A glutamine, set between a phenylalanine and a tyrosine on an exposed strand, marks this site on a thioredoxin family protein from a Saprospiraceae bacterium. The binder is a 64-residue miniprotein. All structures and binding effects described here are computed, not measured.

Target: MLFQNCSSSKIDTQNTEPLRITQFKDLDSLLIEEPKPIAIFIHTDWCKYCKNMAQTTFKNQAVINTLNENFYFISFNGESKDDIEFNNQTYKYQPSGRSSGIHKLAIEIGMVDGEVSYPTFVVLDPNYEILFQYNAFLSGLEMLDVLNRFL

Starting binder: MPFRRRSDPDGSVVASARGSALAGPFTDEDLDRMAETNPELARRIREAQERARRALRAFLARPR

The two are predicted to dock like this:
């Protein structure tokens, strides 16, 4: 039998790991252990282009590898009703009507020019300062360009 | 306490670009269909998308 395994298989499939998701509640301890910028994808259940971005941008393997290696990545539903605890604070859902509302954290990190919209992509530094906010779709190539600015 | 944006003395710059709550990125087909019944809205969405791309391009053009 052959041992040549010219096993070329070593090529493009080496970095097929899935995107790792970090939760807000773990950030404080992770940042003490290893400071990294925090990349946050803000979306909602009704947002068609958020779903498109999740299925394209965040399926691009170069984007995944860059995020896994250099960032803590968070996927955040901007209309979540769950309390979010980190940064020595609790951020809560803010109702605005009988069945509508927005999470306070989505306002705090995702508001641009007085508006919150989806999708939104935010980068924070390890001290939770906002480095980048963008309230529109980012393709995989655009996302790589953005992420490379924070390496 | 509120989140602070990093500001400019060291060349680090927050780029902010306003999208539209209506818009995510509509395809050209979506906007063409919308324009048949609401051309003003379709035009506003195209303009918002262009503003966002211009802001992104400006951010990426800045030196670090």
């Amino acid at each position: 039998m052959l041992f040549q395994n010219c096993s070329s298989s070593k090529i493009d499939t080496q970095n097929t790991e899935p995107l790792r998701i970090t939760q807000f509640k773990d950030l404080d301890s992770l940042l003490i252990e290893e400071p990294k910028p925090i990349a946050i994808f803000i979306h909602t259940d009704w947002c068609k282009y958020c779903k498109n971005m999740a299925q394209t941008t965040f399926k691009n393997q170069a984007v995944i590898n860059t995020l896994n290696e250099n960032f803590y990545f968070i996927s955040f539903n901007g209309e979540s009703k769950d309390d979010i605890e980190f940064n020595n604070q609790t951020y809560k859902y803010q109702p605005s009507g009988r069945s509508s509302g927005i999470h306070k954290l989505a306002i705090e990190i995702g508001m641009v020019d007085g508006e919150v919209s989806y999708p939104t992509f935010v980068v924070l530094d390890p001290n939770y300062e906002i480095l980048f906010q963008y309230n529109a779709f980012l393709s995989g190539l655009e996302m790589l360009d953005v992420l490379n600015r924070f390496l | 306490m509120p989140f602070r944006r990093r500001s400019d003395p060291d060349g680090s710059v927050v780029a902010s670009a306003r999208g539209s709550a209506l818009a995510g990125p509509f395809t050209d087909e979506d906007l063409d269909r919308m324009a048949e019944t609401n051309p003003e809205l379709a035009r506003r969405i195209r303009e918002a998308q262009e503003r966002a791309r211009r802001a992104l391009r400006a951010f990426l053009a800045r030196p670090r």

Every substitution is in the binder, and each design is compared with the parent, the best design so far.

What happens with A15->E and A52->L together? Loop residue A15 touches target F132 and pairs backbones with Q133, while helical A52 packs against and hydrogen-bonds to target Y134.

Prediction: Binding is reduced, and no reliable pose emerges. Either larger side chain may crowd the strand.

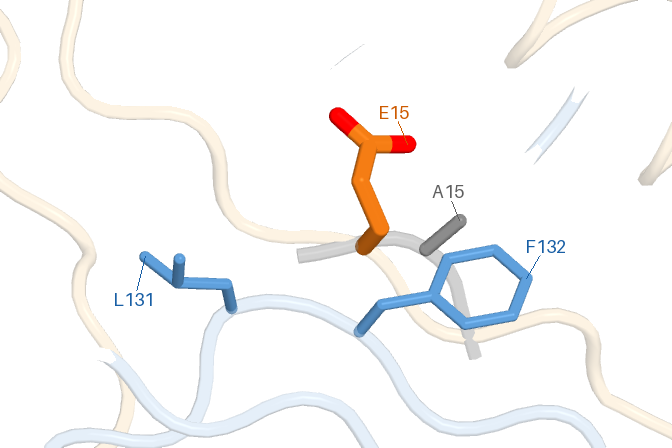
A15->E beside target L131 and F132, with the old side chain gray, the new one orange and target residues blue. Throughout, dashed lines are the polar contacts of just the one model drawn; the text follows the consensus of the predictions, so the two can differ.

How does A17->K fare? This loop alanine rests on target Y134 and pairs backbones with N135.

Prediction: The modelled interaction gets weaker, and the binder's placement is uncertain. A long, charged side chain probably suits this aromatic stretch poorly.

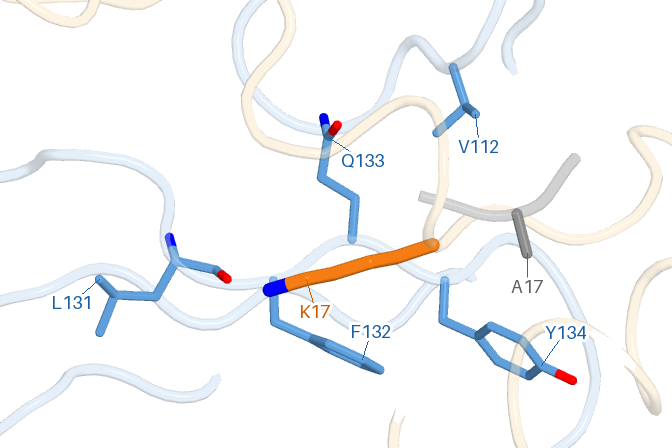
A17->K overlaid on the parent's pose, near target V112 and L131 to Y134.

What about R5->Y with R18->K, both in loops? R5 touches target I130 and hydrogen-bonds to Q133 and the M111 backbone. R18 only grazes target V112, D113 and N135.

Prediction: Affinity is much higher, and this becomes the parent. Y5 gives up the M111 bond but keeps the other contacts and also packs on Q133. K18 lies against V112 and forms a salt bridge with D113. Either the ring or the charge pair could be responsible.

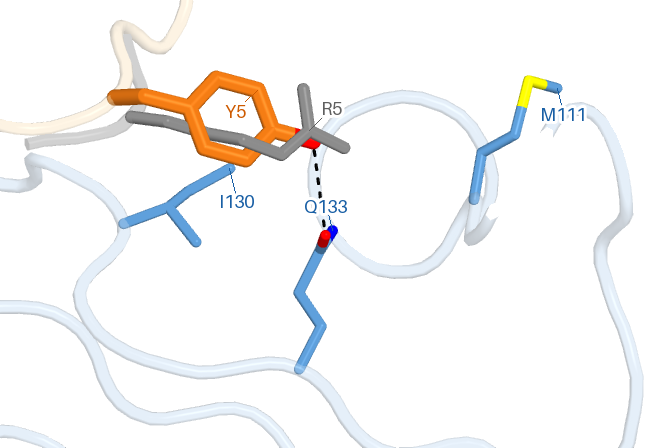
R5->Y with target M111, I130 and Q133.

What does A17->G do? In this parent, A17 touches target Y134 and pairs backbones with Q133.

Prediction: Binding is greatly reduced. Both contacts vanish, as do hydrogen bonds from binder residues 16, 19 and 20. Glycine removes a packing methyl group and probably leaves the segment too flexible.

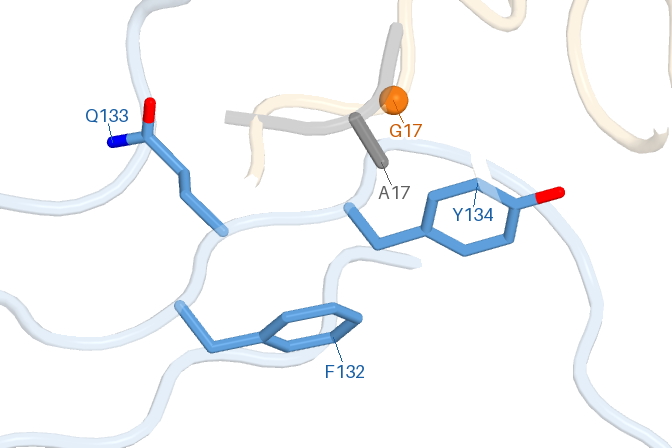
A17->G with target F132, Q133 and Y134.

How do Y5->R and S20->A fare together? Y5 contacts target I130 and Q133, and loop residue S20 pairs backbones with target N135.

Prediction: The modelled interaction gets much weaker. R5 regains its M111 bond, but A20 has no lasting contact. Losing the ring, the backbone pairing or both may explain the drop.

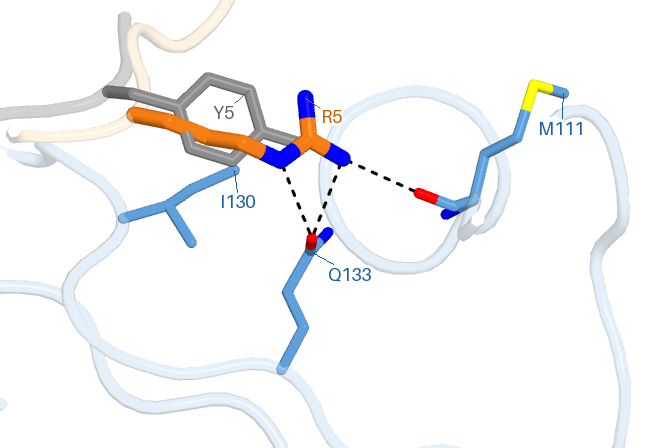
Y5->R with target M111, I130 and Q133.

What follows from S16->Q? This loop serine hydrogen-bonds to target Q133.

Prediction: Binding is improved, and the substitution is carried forward. Q16 keeps that bond, packs against target V112 and Q133, and hydrogen-bonds to the M111 backbone. Its longer, neutral side chain apparently spans the gap between the target's strand and loop.

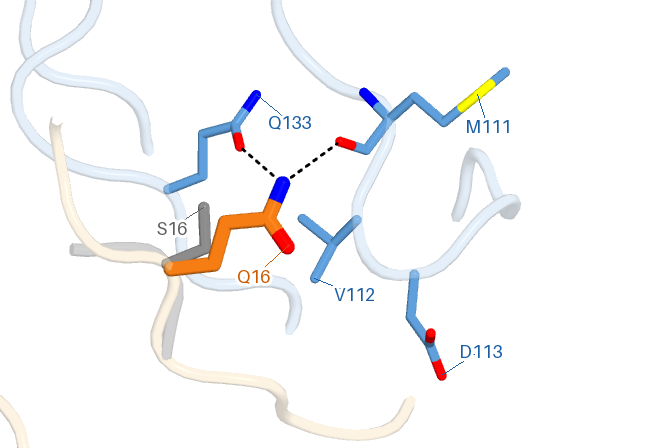
S16->Q with target M111, V112, D113 and Q133.

What if Q16->S comes with G24->D? Q16 links target M111, V112 and Q133, while loop residue G24 brushes target Y49 and F137.

Prediction: Affinity is far lower. S16 retains only the Q133 bond, D24 meets target K48 and Y49, and binder K18 trades target D113 for E115. Undoing the glutamine probably explains part of the loss, leaving the aspartate's share unclear.

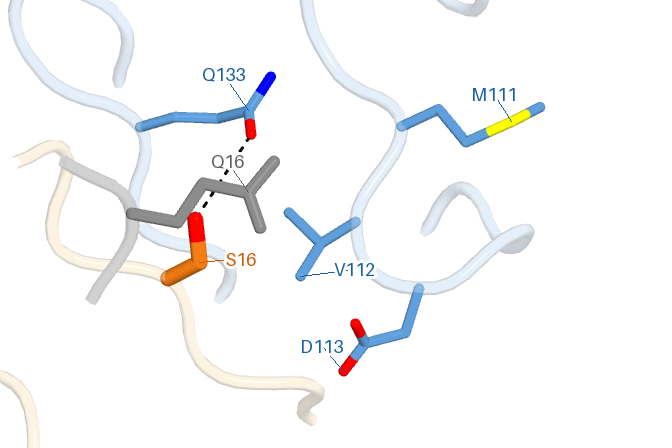
Q16->S with target M111, V112, D113 and Q133.

How does the binder's helix take A52->T? A52 sits against target Y134 and hydrogen-bonds to it through its backbone.

Prediction: Binding is sharply reduced. T52 still touches Y134, but that bond disappears, along with backbone bonds from binder S20, L22 and F59. The spot may be too tight for a branched side chain.

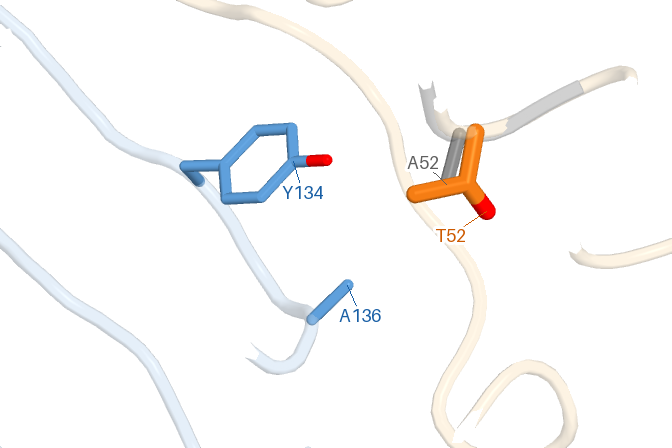
A52->T with target Y134 and A136.

What comes of L22->A? This loop leucine hydrogen-bonds to target Y49 through its backbone.

Prediction: The modelled interaction weakens greatly. A22 loses the bond and hardly reaches Y49. Alanine offers the same backbone atoms, so leucine's side chain may help position the loop.

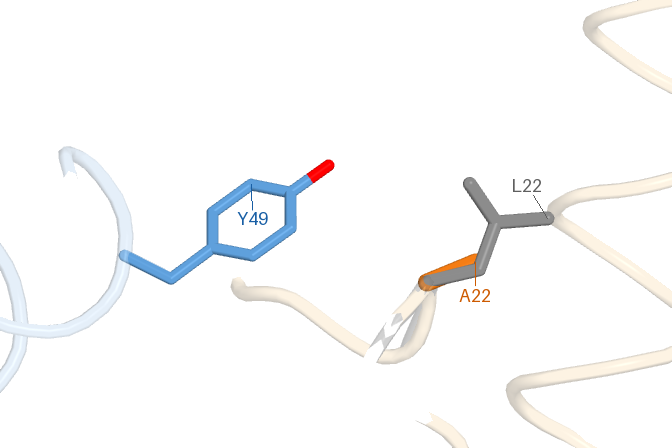
L22->A with target Y49.

What about Y5->E with R62->Y? Y5 lies on target I130 and Q133, and R62, in the binder's tail, makes a backbone hydrogen bond to target R149.

Prediction: Affinity is much lower, with no dependable pose. A carboxylate may be a poor replacement for a ring beside isoleucine, though Y62 could also contribute.

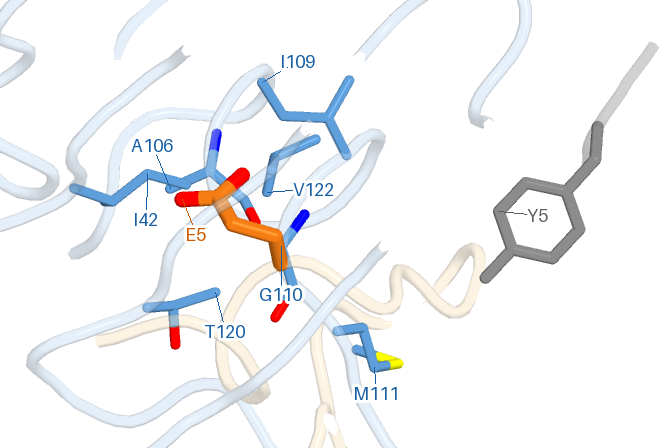
Y5->E overlaid on the parent's pose, near target I109, G110 and M111.

How do the loop substitutions R6->Y and P25->V fare? R6 touches target L131 and forms a salt bridge with D125. P25 nestles against target Y49, N52 and F137.

Prediction: Binding is greatly reduced, and the binder finds no settled position. Proline's rigid ring may shape its loop, but its loss cannot be separated from the change at position 6.

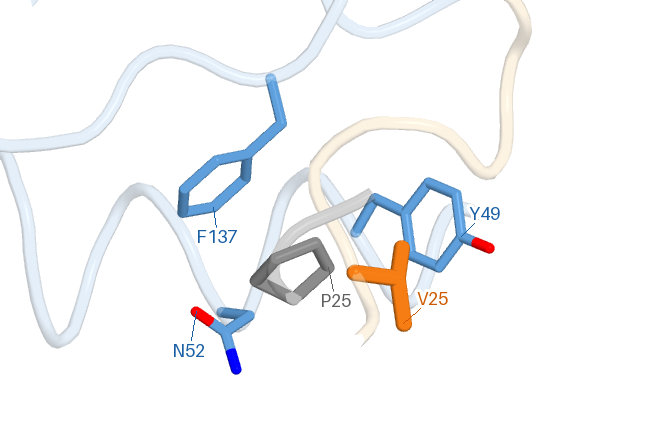
P25->V overlaid on the parent's pose, with target Y49, N52 and F137.

What happens with A15->L and A23->Q? In this parent, these loop alanines only skim the target, A15 at L131 to Q133 and A23 at Y49, A136 and F137.

Prediction: The modelled interaction gets far weaker. L15 packs on target F132 and pairs with Q133, while Q23 stays peripheral. Binder G19 and S20 lose their bonds to target N135, which A17 now engages, and K18 loses its D113 bridge. Added bulk may shift the loop along the strand.

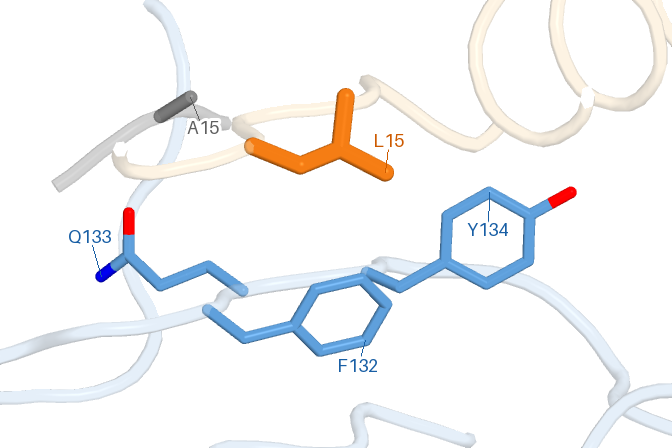
A15->L with target F132, Q133 and Y134.

What does G19->S do? This loop glycine makes a backbone hydrogen bond to target N135.

Prediction: Affinity falls steeply. S19 packs against N135 and bonds to its backbone, but binder S20, L22 and P25 lose contacts with target N135, Y49 and F137, respectively. The loop may need a bend that glycine adopts most easily.

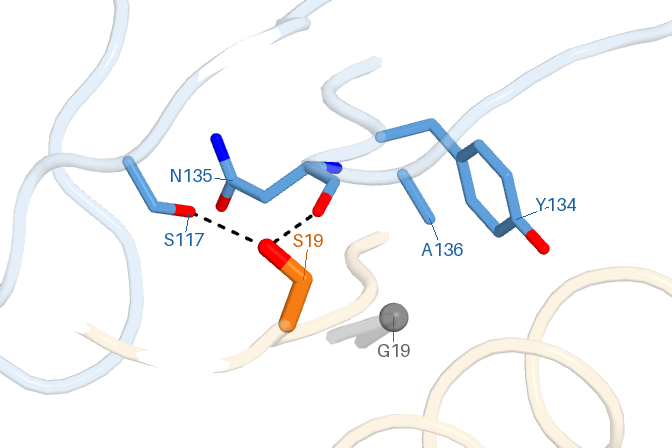
G19->S with target S117, Y134, N135 and A136.

How about R4->V with V14->K, both in loops? R4 has only marginal contact with target I130 here, while V14 rests on I130 and L131.

Prediction: Binding is much reduced, and the pose is unresolved. Lysine may fit that hydrophobic patch poorly, although neither substitution is tested alone.

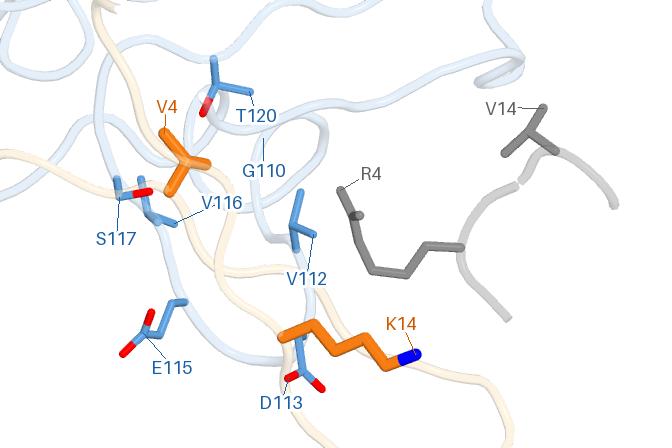
V14->K and R4->V overlaid on the parent's pose, near target V112, D113 and E115.

What results from R6->H with A17->V? R6 has its salt bridge to target D125 and touches L131. A17 contacts target Y134 and the Q133 backbone.

Prediction: The modelled interaction gets stronger, and both are kept. H6 gives up the salt bridge, stays on L131 and pairs backbones with target I130. V17 keeps alanine's contacts and adds target F132. Valine favors strands and plausibly packs better here, but the credit cannot be divided.

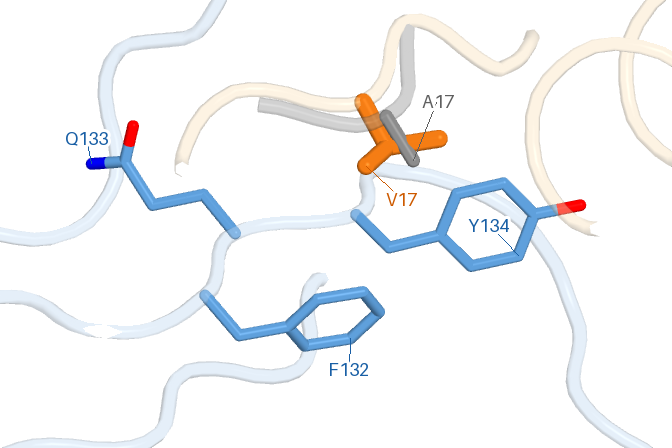
A17->V with target F132, Q133 and Y134.

What about A15->F with L56->R? A15 now touches target I130 and L131 and pairs with Q133. Helical L56 packs against target F132, Y134 and E142.

Prediction: Affinity is far lower, and no trustworthy pose is found. Arginine may bring charge into an aromatic patch, and phenylalanine may overcrowd position 15.

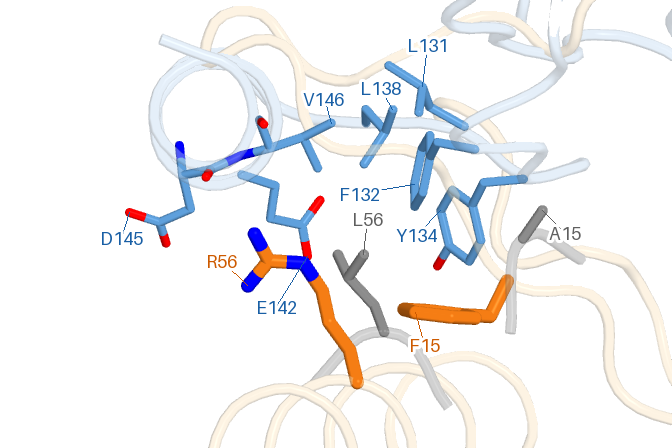
L56->R and A15->F overlaid on the parent's pose, near target F132, Y134 and E142.

How do K18->E and F59->M fare? K18 forms a salt bridge with target D113. Helical F59 packs against target F132, R149 and F150, with a backbone bond to R149.

Prediction: Binding is greatly reduced. E18 puts a negative charge beside D113, and M59 keeps F132 and F150 but loses R149. Repulsion and the missing ring could both contribute.

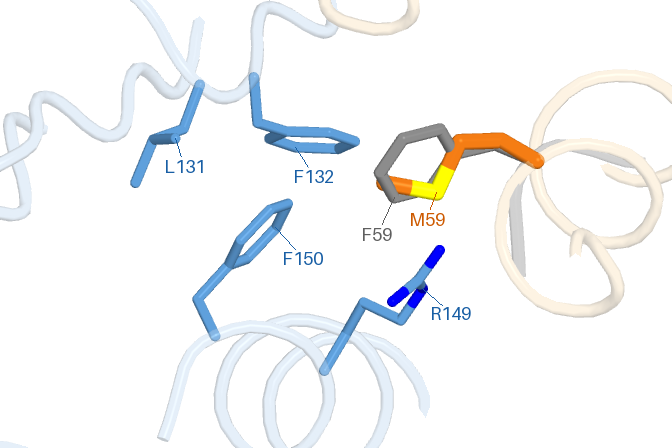
F59->M with target L131, F132, R149 and F150.

The best design overall carries R5->Y, R6->H, S16->Q, A17->V and R18->K. Its modelled interface is confident, and its predicted binding is much better than that of the starting binder.

Final binder: MPFRYHSDPDGSVVAQVKGSALAGPFTDEDLDRMAETNPELARRIREAQERARRALRAFLARPR

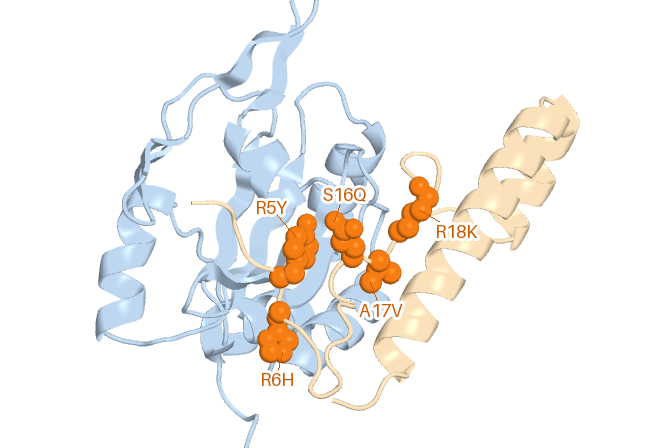
The final complex, with the target pale blue, the binder pale orange and side chains that differ from the start as orange spheres.

The predictions favor a binder that follows the target's backbone from I130 to N135, hydrogen-bonding to it through positions 4, 6, 15, 17, 19 and 20. Along this stretch, they favor neutral glutamine at 16 to reach target M111, a compact nonpolar residue at 17, and glycine at 19. Tyrosine at 5, histidine at 6 and a positive charge at 18, facing target D113, also belong to the preferred design, though each arrived with another substitution.

Hydrophobic side chains carry much of the remaining modelled interface. Binder F3, never varied, sits among target F86, Y91, L105, I109 and Y128. Binder P25 and F26 cover target Y49, with leucine preferred to alanine at nearby position 22. Binder L56 and F59 cover target F132, and alanine is preferred at 52, beside target Y134.

The predictions argue against glycine or lysine at 17, serine at 19 and threonine at 52. Less firmly, because the evidence comes from paired substitutions, they discourage bulk at 15, charge at 14 or 56, and acids at 5 or 18. A new local contact seems worthwhile only if the surrounding backbone bonds largely survive it.